Side-chain changes in a minibinder against the exodeoxyribonuclease VII small subunit

The starting design is a 64-residue minibinder whose two helices lie along the helices of its target, the exodeoxyribonuclease VII small subunit from Gammaproteobacteria. All structures and outcomes described here are predictions from a model, and none has been checked by experiment.

Target sequence: MTAKKISPPAPDATDDPVSRFEASLTELEAIVARMERGDLPLEESLSLFERGMGLTKVCRTSLETAELRVRNLLDADPVIDTGAPPAGR

Starting design: PSPLEMLKEKLIELRGRVNRLVDRLAAVTPAAGGDEKADAEEMLSNLKMAKKSFMRLFRYVMNQ

In silico complex, binder last:
């Protein structure tokens, strides 16, 4: 028995916010394709709408995270969080 | 290939997909009936809000 036996979480493909947005978009595309076929029972259609709403929220959250990360990398706040400031302390 | 160039290429691909998805959802929304129509309209509205957020990120990155 080893407590260090890996219980690896899913790979971090969705840890990148743009990749997370893309994955959510892919799922939304699949939901809309099912709606386009038009042969879903009402209960399944309602479940799909609920999931679709959740996916749009994930899209918005992922995009907000991406925006903050991009701003941090390209147009960083003057207060730098990379450890000690180089000067002017 | 810089991370910024890779990001720009990905966002260009996603722009087309987002625009097409909004159009596809809008196309099926009028055919829905009753309660399903209201749910589809709400989903479309939320997707359009996500598209606005995407375009804000898109423009910011493309101007870098």

Residues belong to the binder unless labelled as the target's. On helix 1, L14, V18, L21 and L25 cover a nonpolar strip running from target F21 to M35, while K10, R17 and R24 form salt bridges with target glutamates. Helix 2 follows the target from L42 and F49 to V70 and R71. Each mutant is made from the best design so far and compared with it.

1. E42->R reverses a charge that lies against target M53, and L47->K replaces a leucine that grazes target L28 and T56. The calculation strongly disfavors the pair and finds no reliable binding mode. Burying a lysine near nonpolar surface may be costly, although the two effects cannot be separated.

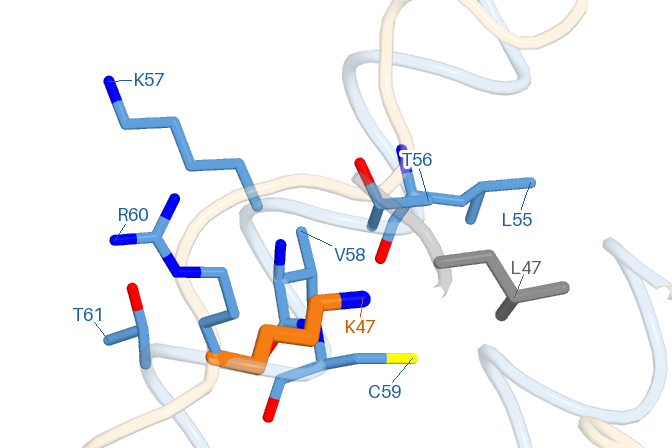
L47->K near target T56, C59 and R60, with the old side chain in gray, the new one in orange and target residues in blue. In every panel, a dashed line is a polar contact in that particular model; the text counts only contacts that most of the models share.

2. V28->R alters a contact with target M35 and E36, while L47->S shortens the leucine near target L28 and T56. Predicted affinity is much lower. The binder docks differently, with R28 against target L74 and S47 lacking a stable partner, perhaps because both nonpolar groups support the original arrangement.

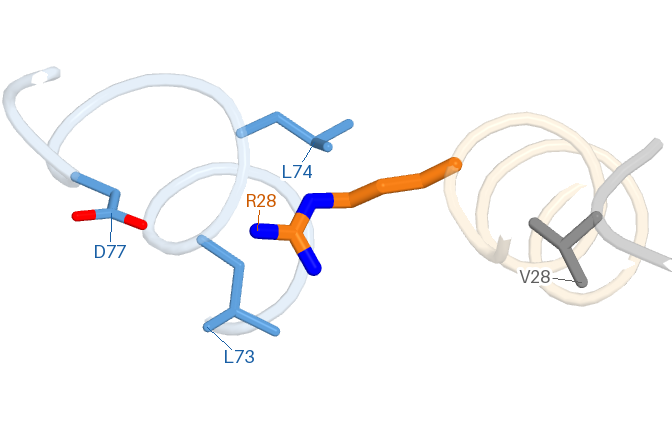
V28->R in overlaid binders, with target L73, L74 and D77.

3. K10->N replaces a lysine paired with target E22, and A50->T enlarges a residue in light contact with target T56, C59, R60 and L63. The result is a large predicted loss. N10 only brushes target V18 and E22, although T50 now meets target C59 and L4 reaches target L74. The missing salt bridge or crowding at position 50 could be responsible.

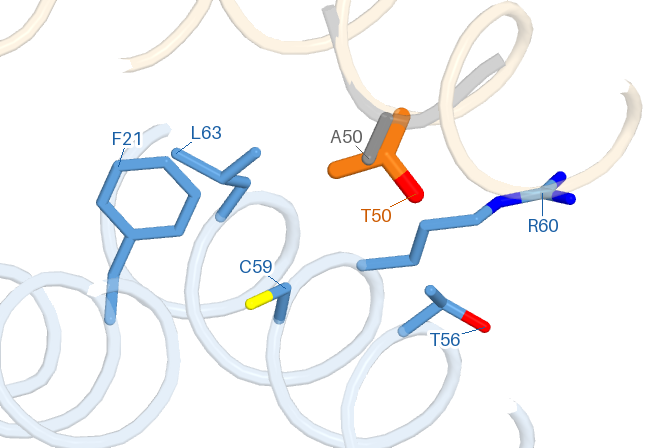
A50->T among target T56, C59, R60 and L63.

4. L14->V and L57->I exchange leucines that rest on target F21 and E22 and on target A66 and E67, respectively. This mutant scores far below the starting design, and its placement is uncertain. Both new residues are beta-branched, which may suit these helices and their packing less well.

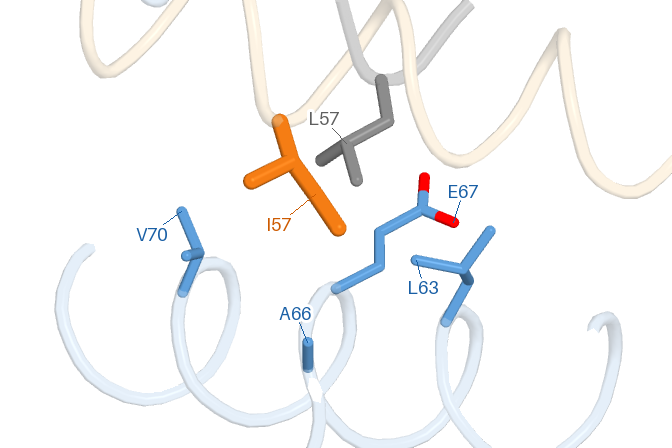
L57->I beside target A66, E67 and V70.

5. N46->G removes a side chain that sits against target T56. Predicted affinity increases, and the change is carried forward. G46 makes only marginal contact with that threonine, so no new interaction explains the gain. Removing a polar amide may ease crowding or reduce the cost of shedding water.

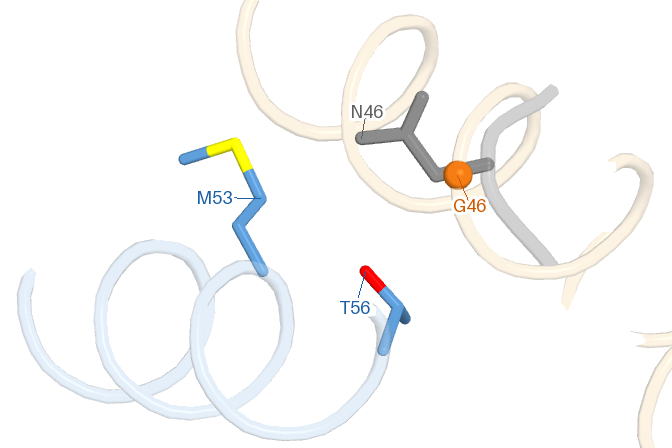
N46->G with target M53 and T56.

6. M49->Y changes a residue lying on target R60, and L57->R changes one touching target A66, E67 and V70. Predicted affinity decreases sharply, and no dependable pose emerges. Arginine may be a poor substitute against the nonpolar alanine and valine, though the tyrosine could also contribute.

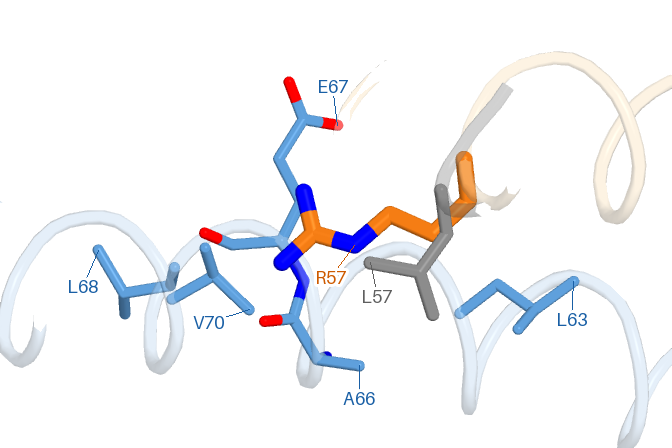
L57->R near target L63, A66, E67 and V70.

7. R17->W replaces an arginine that bridges target E22 and E29, touches target L25 and hydrogen-bonds to target T26; R24->N replaces the partner of target E36. The mutant is heavily disfavored by the calculation. The binder relocates, putting W17 against target R60 and E64 and leaving N24 without a lasting contact. The salt bridges probably help align helix 1.

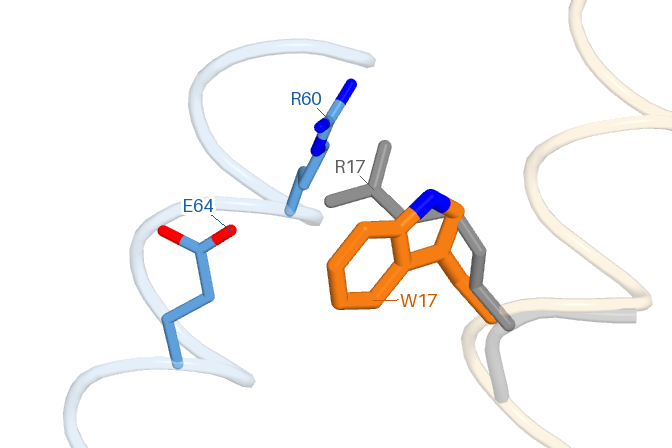
R17->W in overlaid binders, with target R60 and E64.

8. M49->K alters the contact with target R60, and V61->A trims a residue that skims target V70. A large predicted loss follows. K49 puts a positive charge close to target R60, and A61 has no consistent contact. Repulsion is a plausible cause, but it is not tested alone.

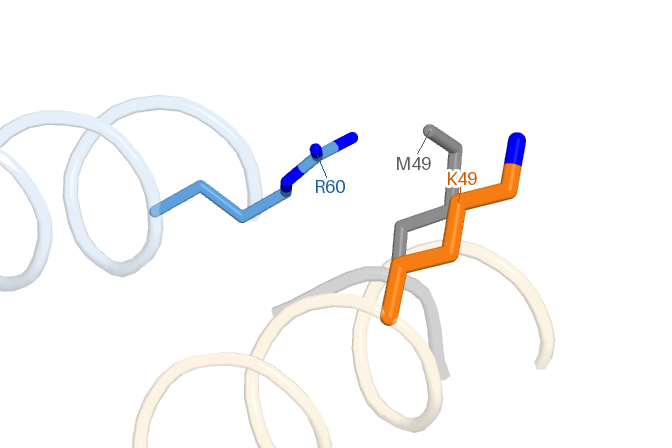
M49->K next to target R60.

9. R24->F substitutes a ring for the arginine paired with target E36, and L47->I reshapes the residue near target L28 and T56. The mutant scores far below the best design so far. The binder shifts, F24 merely grazes target V32, and I47 keeps the same light contacts. V28 also leaves target E36, and binder E36 leaves target F49. Losing the salt bridge may loosen this end of the interface.

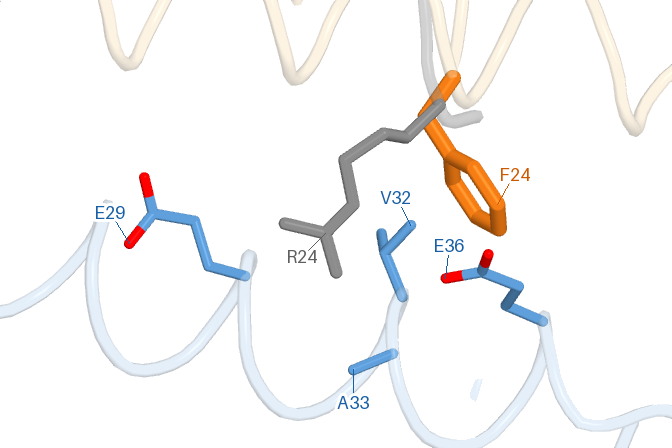
R24->F with target E29, V32, A33 and E36.

10. M49->E and S53->E put glutamates at positions touching target R60 and L63, respectively. The calculation favors this mutant, and both changes are kept. Each glutamate lies against target R60, and E53 forms a salt bridge with it. Charge complementarity probably helps, although the share of each change is unknown.

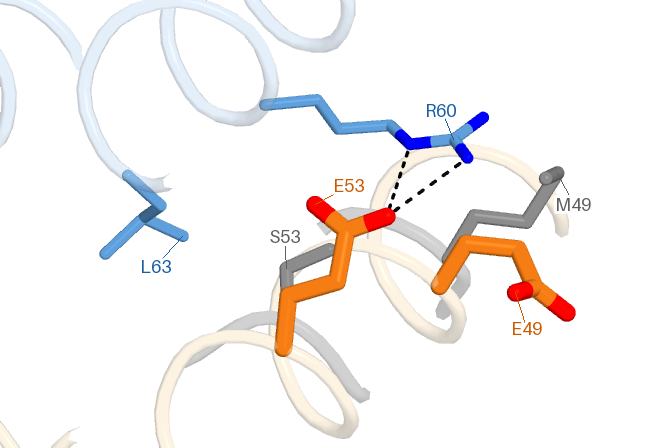
S53->E and M49->E with target R60 and L63.

11. E36->Y replaces a glutamate against target L42 and F49, and E42->I replaces one against target M53. Predicted affinity is essentially unchanged, so neither is retained. Y36 contacts only target F49, and I42 stays on target M53, suggesting that extra nonpolar surface adds little here.

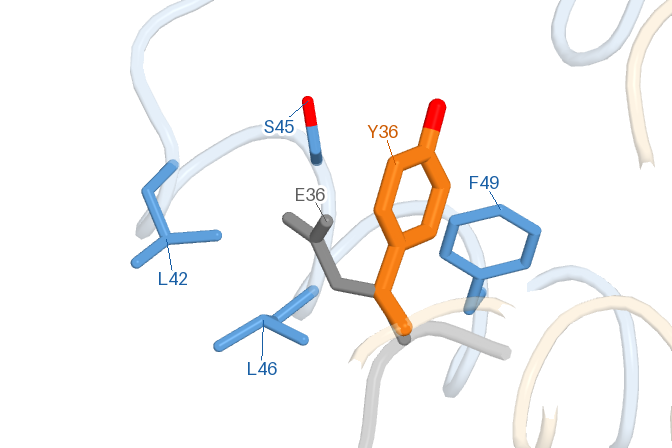
E36->Y near target L42, L46 and F49.

12. L57->I alters the leucine now on target E67 and V70, while Y60->N replaces a tyrosine that covers target V70 and R71 and hydrogen-bonds to target D75. Predicted affinity is far lower. In a different binding mode, I57 meets target L25 and E29, and N60 hydrogen-bonds to the latter. Weaker packing around target V70 may release this end of helix 2.

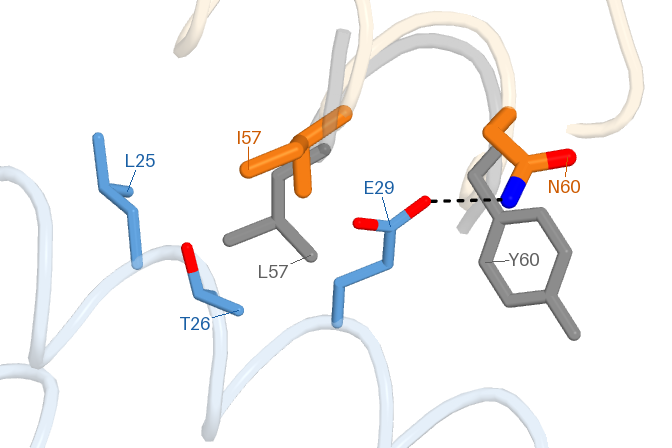
L57->I and Y60->N in overlaid binders, with target L25, T26 and E29.

13. V61->W enlarges a residue in slight contact with target V70. The calculation strongly disfavors it. W61 settles on that valine, and L7 and K10 gain contact with target V18, but L57, Y60 and Q64 lose target V70, R71 and L74, respectively. The bulky ring appears to displace its neighbors from more useful contacts.

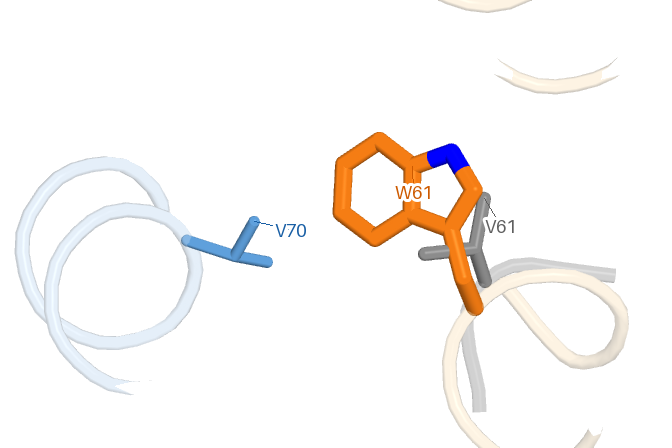
V61->W beside target V70.

14. M43->F changes a residue amid target M35, F49, G52 and M53, and E53->A removes the glutamate paired with target R60. This gives a predicted gain, and both changes are carried forward. F43 keeps the methionine's contacts and adds target L28, I31 and T56. A53 rests on target L63, and L47 now presses against target T56. Fuller packing of a mostly nonpolar pocket may outweigh the lost salt bridge, though helix-favoring alanine could also help.

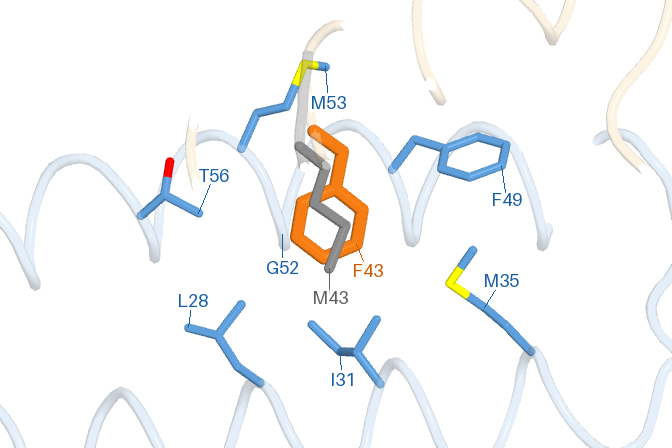
M43->F among target L28, I31, M35, F49, G52, M53 and T56.

15. L14->M changes the residue on target F21 and E22, and R17->L replaces the arginine engaging target E22, L25, T26 and E29. Predicted affinity decreases greatly. M14 keeps the same partners, but L17 retains only target L25. K10 no longer packs against target E22, nor R24 against target V32. New contacts, including a salt bridge from R24 to target E29, seem not to make up for the polar network of R17.

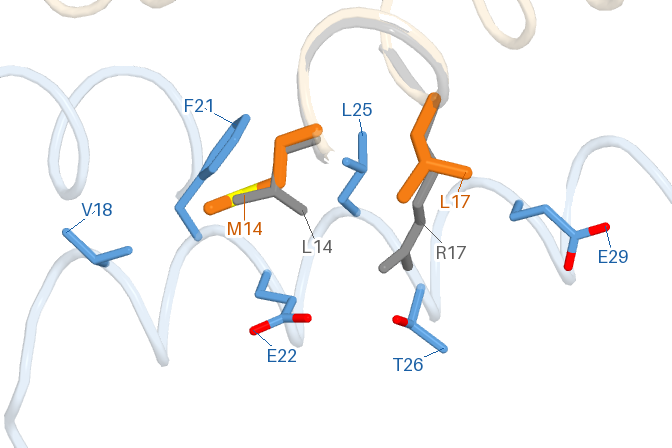
L14->M and R17->L with target F21, E22, L25, T26 and E29.

16. E36->D shortens the residue on target L42 and F49, and Y60->L replaces the tyrosine engaging target V70, R71 and D75. The mutant scores about level with the best design so far and is not adopted. D36 keeps target F49, L60 covers target V70, R71 and L74, and L57 loses target V70. Nonpolar packing at position 60 may matter more than the hydrogen bonds to target D75.

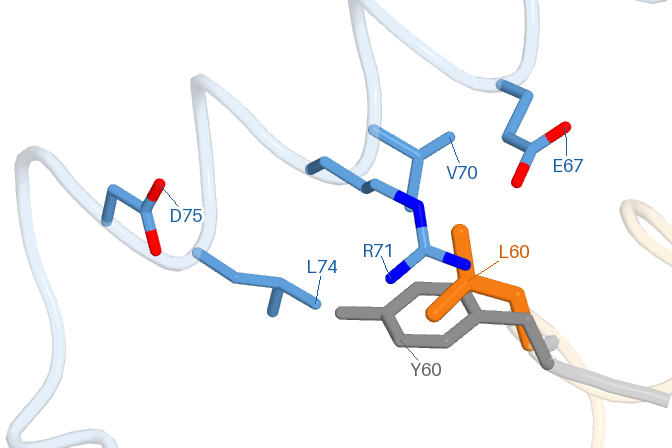
Y60->L with target V70, R71, L74 and D75.

17. F43->V shrinks the residue in the pocket around target I31 and F49, and Y60->K replaces the ring on target V70, R71 and D75. The predicted loss is large. The binder sits differently, with V43 on target V70 and K60 paired with target E29, probably because two separate areas of packing are weakened at once.

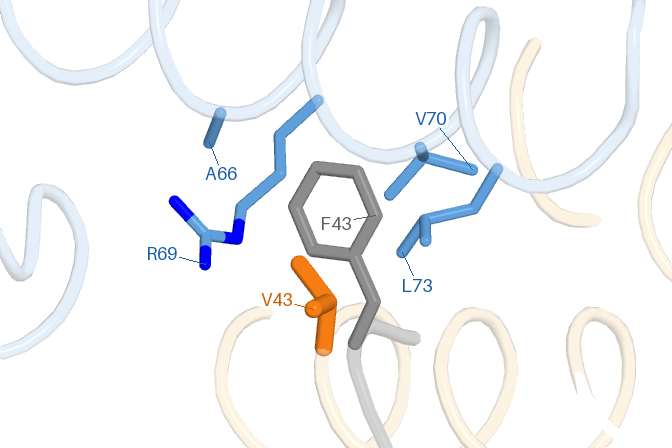
F43->V in overlaid binders, with target A66, R69, V70 and L73.

18. D39->V and L47->T change residues lying against target F49 and T56, respectively. The pair scores far below the best design so far and cannot be placed reliably. No contacts are available to explain this, though two beta-branched residues could destabilize helix 2.

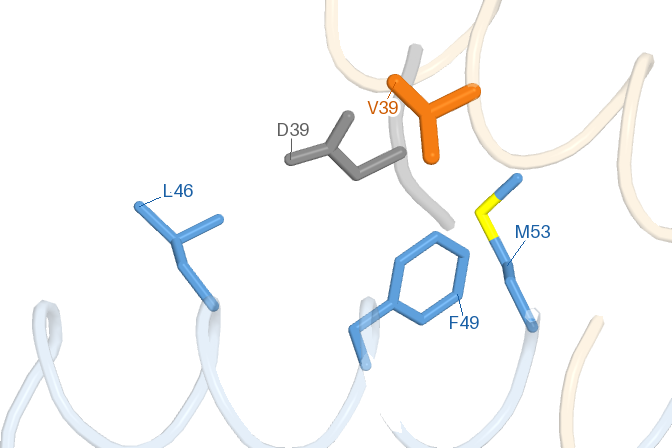
D39->V near target L46, F49 and M53.

19. A50->K lengthens the residue that lightly touches target T56, C59, R60 and L63. Predicted affinity is much lower, with no well-defined pose. Lysine is probably too large for this space and may also be repelled by target R60.

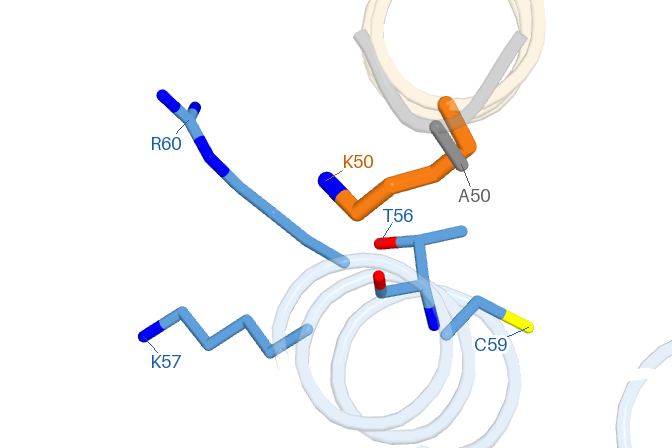
A50->K with target T56, K57, C59 and R60.

The best design overall is mutant 14, which differs from the start by M43->F, N46->G, M49->E and S53->A. It scores far above the starting design, and its interface is predicted with confidence.

Final design: PSPLEMLKEKLIELRGRVNRLVDRLAAVTPAAGGDEKADAEEFLSGLKEAKKAFMRLFRYVMNQ

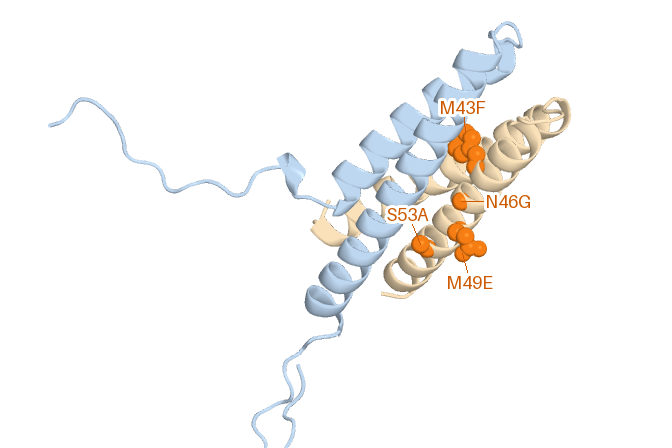
The final complex, with the target in pale blue, the binder in pale orange and the changed side chains as orange spheres.

Against this target, the predictions favor a long nonpolar contact face bordered by complementary charges. On helix 1, L14, V18, L21, L25 and V28 supply the packing, while positive side chains at 10, 17 and 24 meet target E22, E29 and E36. On helix 2, the favored pattern is an aromatic ring at 43, small residues at 46 and 50, and leucine at 47 and 57. Glutamate at 49 faces target R60, F54 covers target F21 and L63, and R56 pairs with target E67. Position 60 appears to accept tyrosine or leucine, and positions 36 and 42 tolerate some variation.

The predictions argue against removing the helix 1 salt bridges, placing lysine near target R60, putting charged or small polar residues in the nonpolar face, and adding bulk at 50 or 61. Most of these preferences are inferred from paired changes, since only positions 46, 50 and 61 are varied alone.